# Nanobody side chains at the surface of an Omnitrophica replication protein

The target is a replication protein from an Omnitrophica bacterium, and the sequence used here may represent a single domain. The binding site spans helices, strands and adjoining loops, where exposed hydrophobic side chains lie among lysines and other polar residues.

Target sequence: MKKLSGIPVPFLFAMHDLRANPQVEDGYVQIANELMDAIISYPFKNSELKIVLTIIRKTYGWKKKKDRLSFSQISKLSRVSIRHTKRVIKNLVLDNVILKEKIANNNILGLNKDYYSWSLWKTLNPGDRIVTGKVSDSALQR

Starting nanobody (VHH): EVQLVESGGGVVQPGGSLRLSCVASRIISKLPSVAWYRQTPGNQRDWLATINIYNAINYADSVKGRFTVSRDNAKNTVYLQMNSLRPEDTALYYCRDLLDDYWGQGTLVTVSS

Here is the predicted structure of the unmutated complex.
């Protein structure tokens, strides 16, 4: 059993070096609140959400809409096995949540910001246009 | 990089059919994911359908069963076949690559008697 009153001062000081204290000044992912709300609302399975967040971190986290991302890289970062990662990404593309393009020999991935077009979106909220009330935040405007 | 240009709009009677074309501006071995949208005056653009790199197609409920998307890679073209047209399908129709910010001028479809 630990004696809290007996902990040496040097030990307590070393424990401060192991704490987490993230600050937005050190970096952040900039994503529209409306899009974040859509991600929260969509019925992702656990591994699907991890992979979507990984793709967002590797695109929006570098102020991009898309980037070259390998399945191995996504698997490592998301903590999802490589086989499951490949299957999940294919299904996310089939659901129109993730967009995939080939440029030269590279796979380019990005989040589809038009969440109304995500396959299960219409199942949850058929004809619900209330979520699209923030047209100014949409990448579809010219 | 790749620009998509819409064509094939026109005037058609209710219940009629029309086929729109979406042509890529450069030679590519495979067309990107292409989405069709439409817009009526005073409203935002509505998503209709997307054909992805796996050739799987997603449709909006409002057009499912009436509209069909197809792809011809030899012609760098995606088609939107519109059947059983209704007056509410009157709109300016667009195609686009969702990873790019480009919107073309669109092609007008008018459904009226």
């Amino acid at each position: 059993m630990k004696k809290l009153s007996g902990i040496p001062v040097p030990f307590l000081f070393a424990m401060h070096d192991l704490r987490a204290n993230p600050q937005v000044e050190d970096g952040y992912v900039q994503i529209a609140n409306e899009l974040m709300d859509a991600i929260i609302s969509y019925p992702f399975k656990n591994s699907e959400l991890k992979i979507v967040l990984t793709i967002i971190r590797k695109t929006y986290g570098w102020k991009k809409k898309k980037d070259r991302l390998s399945f191995s890289q996504i698997s490592k970062l998301s903590r999802v096995s490589i086989r499951h990662t490949k299957r999940v990404i294919k299904n996310l593309v089939l659901d129109n949540v993730i967009l995939k393009e080939k440029i030269a020999n590279n796979n380019i991935l990005g989040l589809n910001k038009d969440y109304y077009s995500w396959s299960l979106w219409k199942t949850l909220n058929p004809g619900d246009r209330i979520v699209t009330g923030k047209v100014s935040d949409s990448a579809l405007q010219r | 990089e790749v620009q998509l240009v819409e064509s094939g709009g026109g005037v058609v009677q209710p219940g009629g059919s029309l086929r729109l074309s979406c042509v890529a501006s450069r030679i590519i071995s495979k067309l990107p994911s292409v989405a069709w949208y439409r817009q009526t005056p005073g409203n935002q653009r509505d998503w209709l359908a997307t054909i992805n790199i796996y050739n799987a197609i997603n449709y909006a409920d409002s057009v499912k069963g009436r509209f069909t998307v197809s792809r011809d890679n030899a012609k760098n073209t995606v088609y939107l076949q519109m059947n059983s047209l209704r007056p509410e399908d009157t709109a300016l129709y667009y195609c686009r690559d969702l990873l790019d910010d480009y919107w073309g001028q669109g092609t007008l479809v008018t459904v009226s008697s």

All structures and effects on binding described here are predicted by computation, and none is measured. Residues are numbered sequentially along each chain, without an antibody numbering scheme.

In the starting design, the binder's CDR3 lies against target strand residues L99 and E101 and forms salt bridges with target K65 and K66. CDR2 reaches from the helix bearing target V93 and L94 to target K100 through K102, while framework residues meet target D114, S117 and K122. Each trial alters the best design so far, called the reference, and is compared with it. All changes are in the binder.

## The CDR loops at the target strand and helix

In trial 1, predicted affinity after L98F and L99P stands far below that of the reference. In the starting CDR3, binder L98 rests on target L99, and binder L99 lies against target K66, L99, E101 and G110. The variant cannot be placed on the target with confidence. Proline may distort the loop, or phenylalanine may crowd it, but the effects cannot be separated.

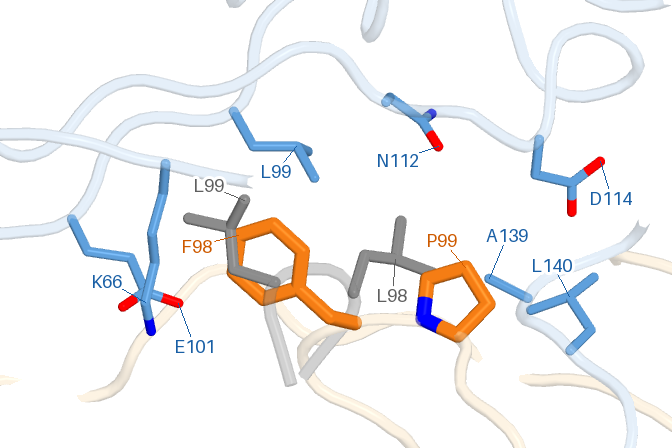
Binder L98F and L99P laid onto the reference pose near target K66, L99, E101 and D114, with old side chains in gray, new ones in orange and target residues in blue. Here and below, any dashes link polar atoms that lie close in one sampled model; the text counts only contacts that most of the models share.

Trial 2, K30S with D100N: predicted binding improves over the reference. Binder position 30, in CDR1, has no lasting target contact with either side chain. In CDR3, D100 forms a salt bridge with target K66, whereas N100 hydrogen bonds to target K66 and E101. Binder L99 also gains contact with target I108, and binder P32 loses contact with target E101. A neutral amide plausibly suits a spot between opposite charges better than a carboxylate does, although neither change is tested alone. Both are carried forward.

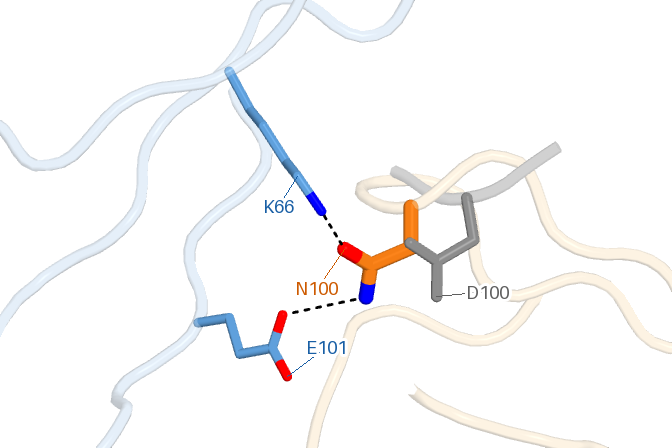
Binder D100N beside target K66 and E101.

The N52Y variant of trial 3 shows greatly reduced predicted binding to the target. Binder N52, in CDR2, sits against target V93 and hydrogen bonds to its backbone. With tyrosine, no reliable binding arrangement emerges. The ring is probably too large for a position so close to the helix, and N52 stays.

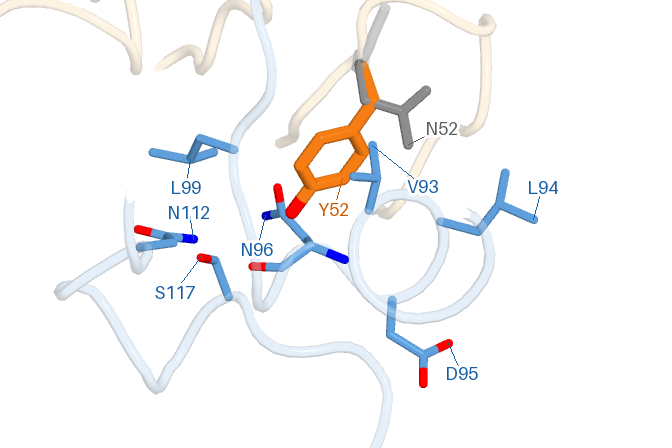
Binder N52Y laid onto the reference pose, with target V93, L94, N96 and L99.

## CDR3 near target K66 and E101

In trial 4, computed affinity after L99V and N100D falls far below that of the reference. Binder L99 contacts target K66, L99, E101 and I108, and binder N100 hydrogen bonds to target K66 and E101. The variant has no dependable pose for comparison. Valine shortens the hydrophobic reach, and aspartate returns a negative charge to the vicinity of target E101. Because the starting design accommodates that aspartate, valine probably contributes to the loss. Neither change is kept.

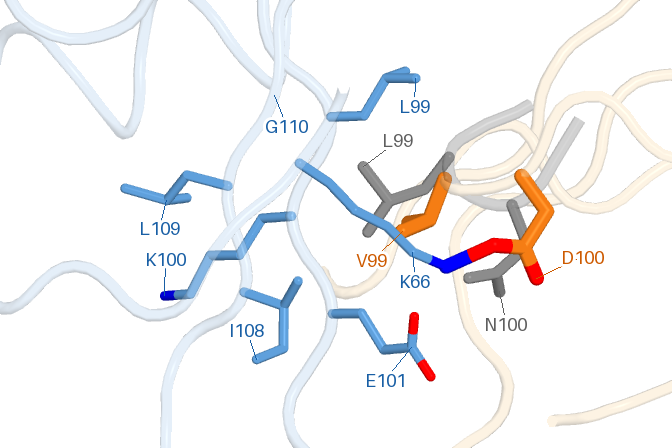
Binder L99V and N100D with target K66, L99, E101 and I108.

Trial 5, N100I: modelled binding deteriorates sharply versus the reference. Isoleucine cannot supply the side-chain hydrogen bonds that asparagine makes to target K66 and E101, and the variant's position on the target becomes uncertain. This single change suggests that these charged neighbors need a polar partner, and N100 is retained.

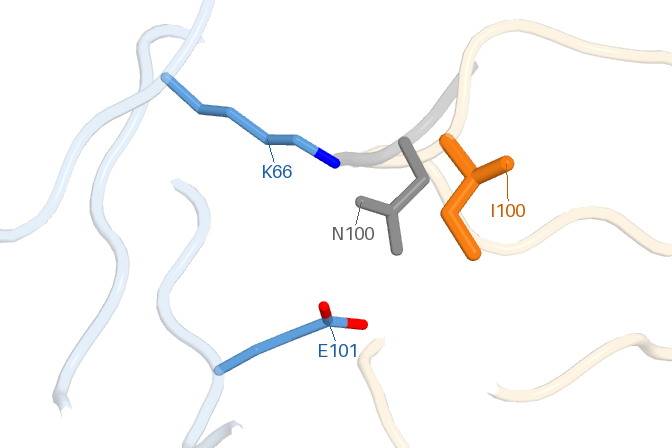
Binder N100I beside target K66 and E101.

The L99M variant of trial 6 shows improved predicted binding to the target. Methionine preserves leucine's contacts with target K66, L99 and I108 and touches target K100 in place of E101. The gain comes even though binder N100 loses its hydrogen bond to target E101 in this model. A longer, unbranched side chain may follow the strand surface more closely. M99 enters the reference.

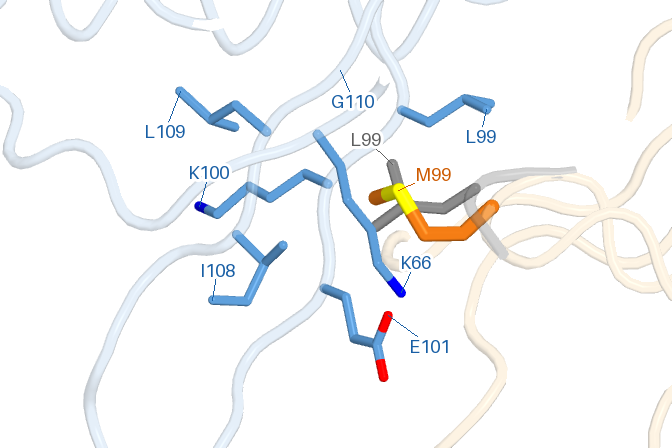
Binder L99M with target K66, L99, K100, E101 and I108.

## CDR1 and the neighboring loops

In trial 7, expected affinity after S30Y stands about level with that of the reference. Neither serine nor tyrosine at this CDR1 position touches the target consistently, which probably explains why the added bulk matters little. The reference keeps S30.

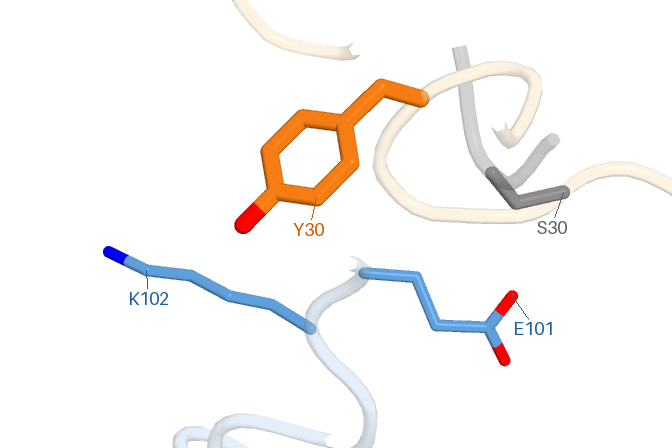
Binder S30Y shown with target E101 and K102.

Trial 8, M99I: predicted binding deteriorates versus the reference. Isoleucine meets target K66, L99, K100 and I108, as methionine does, and adds target E101, so the contacts alone do not explain the decline. Branching next to the backbone may make the fit in CDR3 less comfortable. M99 remains.

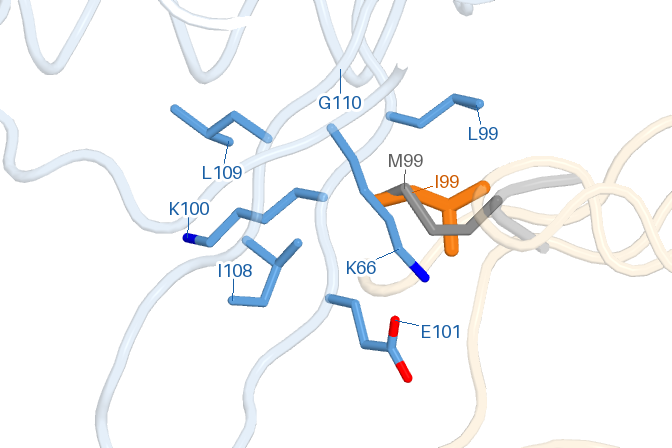
Binder M99I with target K66, L99, K100, E101 and I108.

In trial 9, the N52Y variant, now built on the design carrying M99, shows much weaker computed binding to the target. The asparagine that nestles against target V93 and bonds to its backbone is removed, and once more no convincing complex results. The repetition points to a local constraint in CDR2 that the altered CDR3 does not relieve. The change is discarded.

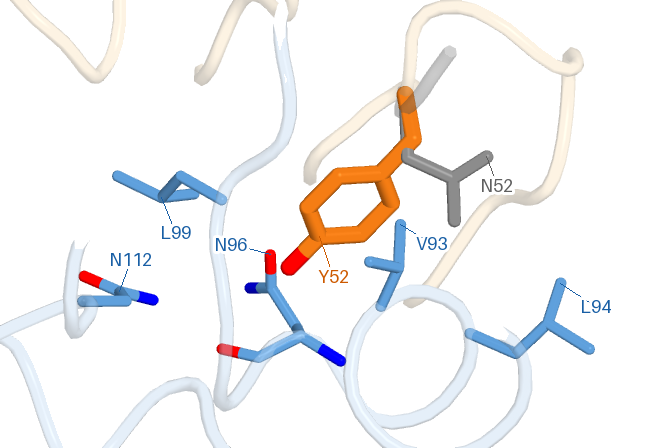
Binder N52Y laid onto the reference pose, with target V93, L94, N96 and N112.

In trial 10, predicted affinity after S33G stands far below that of the reference. Binder S33, in CDR1, only grazes target L99, and glycine makes no persistent contact. Elsewhere, binder T50 loses its hydrogen bond to target N96. Binder P32 and W47 gain contacts with target L99 and Y116, respectively, and binder D101 gains a salt bridge with target K65. These shifts do not readily account for so large a loss, though glycine may loosen the backbone that supports the binding loops. S33 is kept.

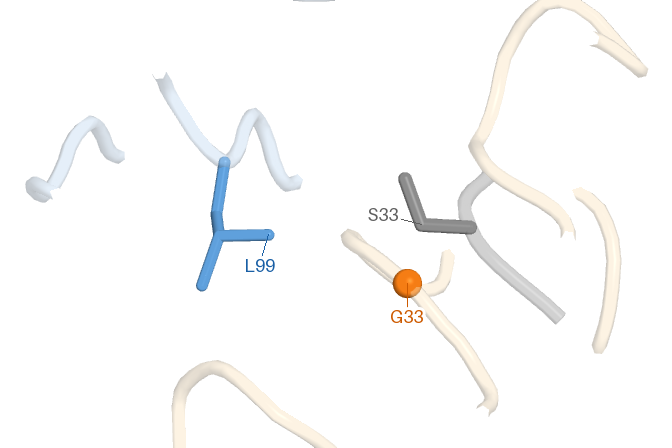
Binder S33G shown with target L99.

## The base and contact face of CDR3

Trial 11, R96V: modelled binding improves over the reference. Binder R96, at the base of CDR3, places a positive charge near target K113. Valine is neutral and has no regular contact with the target, so the benefit most likely comes from relief of repulsion. V96 is carried forward.

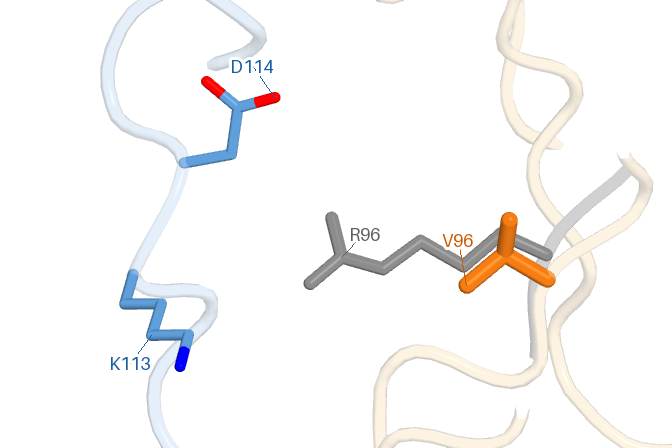
Binder R96V with target K113 and D114.

In trial 12, the variant combining M99S and N100M shows greatly reduced predicted binding. In the model of the updated reference, binder M99 covers target K66, L99, K100, E101, I108 and L109, and binder N100 hydrogen bonds to both K66 and E101 of the target. The variant finds no well-defined placement. It reverses the pattern of a hydrophobic residue followed by a polar one, probably sacrificing packing and hydrogen bonding together, though each change's share is unknown. The reference is unchanged.

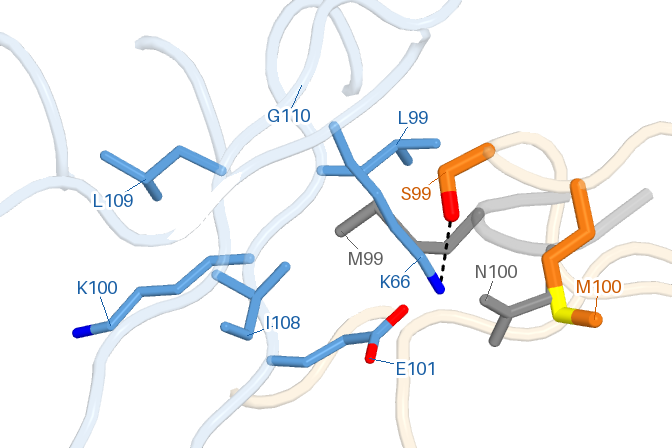
Binder M99S and N100M with target K66, L99, E101, I108 and L109.

## CDR2 and CDR3 across the site

In trial 13, computed affinity after N58Y lies far below that of the reference. Binder N58, in CDR2, hydrogen bonds to target S119 and the backbone of target L94. Tyrosine retains the backbone bond but merely leans on target S119 and N96. Its neighbors also shift: binder T50 loses its hydrogen bond to target N96, and binder N52 and I53 lose their packing against target V93 and E101, respectively. New hydrogen bonds from binder N52 to target N96 and the L94 backbone do not compensate, nor does contact between binder W47 and target Y116. The ring appears to disturb a closely fitted polar network, and N58 stays.

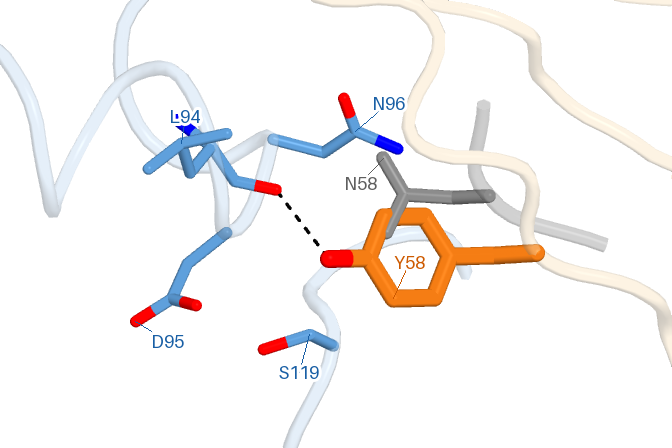
Binder N58Y with target L94, D95, N96 and S119.

Trial 14, I53W: predicted binding holds roughly steady versus the reference. Both side chains at this CDR2 position lie along target K100, E101 and K102, and binder Y54 gains packing against target K100. There seems to be room for a large ring but little benefit from it. The reference retains I53.

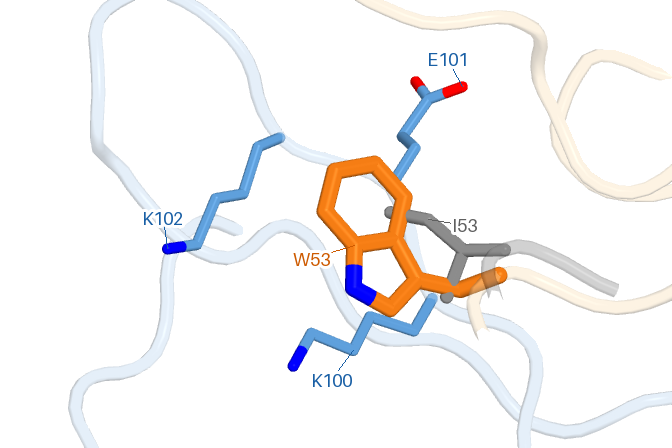
Binder I53W with target K100, E101 and K102.

The M99F variant of trial 15 shows reduced modelled binding to the target. Phenylalanine keeps methionine's contacts with target K66, L99, K100, E101, I108 and L109 and also reaches target G110, so lost contacts are not the explanation. A rigid ring may adapt to this surface less well than a flexible chain. M99 is retained.

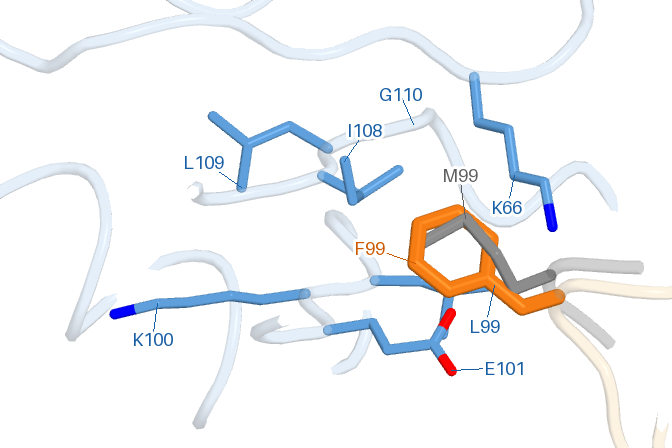
Binder M99F with target K66, L99, E101, I108 and G110.

## The interface as a whole

The best design is the one from trial 11, carrying K30S, R96V, L99M and D100N. Its predicted binding is far better than that of the starting nanobody, and its interface is modelled with confidence.

Final nanobody: EVQLVESGGGVVQPGGSLRLSCVASRIISSLPSVAWYRQTPGNQRDWLATINIYNAINYADSVKGRFTVSRDNAKNTVYLQMNSLRPEDTALYYCVDLMNDYWGQGTLVTVSS

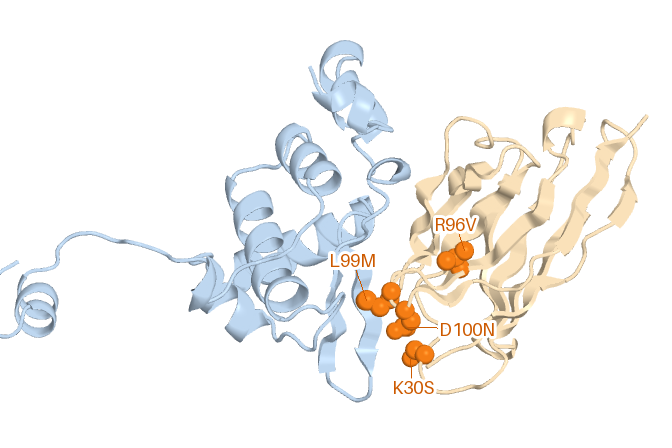
The final complex, with the target in pale blue, the binder in pale orange and side chains that differ from the start as orange spheres.

In CDR3, the predictions favor a flexible hydrophobic side chain at binder position 99, spread over the strands around target L99 and I108. Methionine does better there than leucine, isoleucine or phenylalanine. They favor a neutral polar residue such as asparagine at binder position 100, between target K66 and E101, and uncharged valine over arginine at binder position 96, near target K113.

In CDR2, they favor compact asparagines at binder positions 52 and 58, beside target V93, L94 and S119, while binder position 53 accepts isoleucine or tryptophan. The modelled interface also uses binder Y54 against the target helix, and binder T50, Y37, W47 and D61 against target N96, D114, S117 and K122, respectively, although no trial tests these positions.

The predictions argue against tyrosine at binder position 52 or 58, glycine at 33 and a hydrophobic residue at 100. Proline, valine and serine at binder position 99 are also suspect, but appear only in paired changes. Overall, the predictions favor side chains that match the local shape and charge of this target over those that simply touch more of it.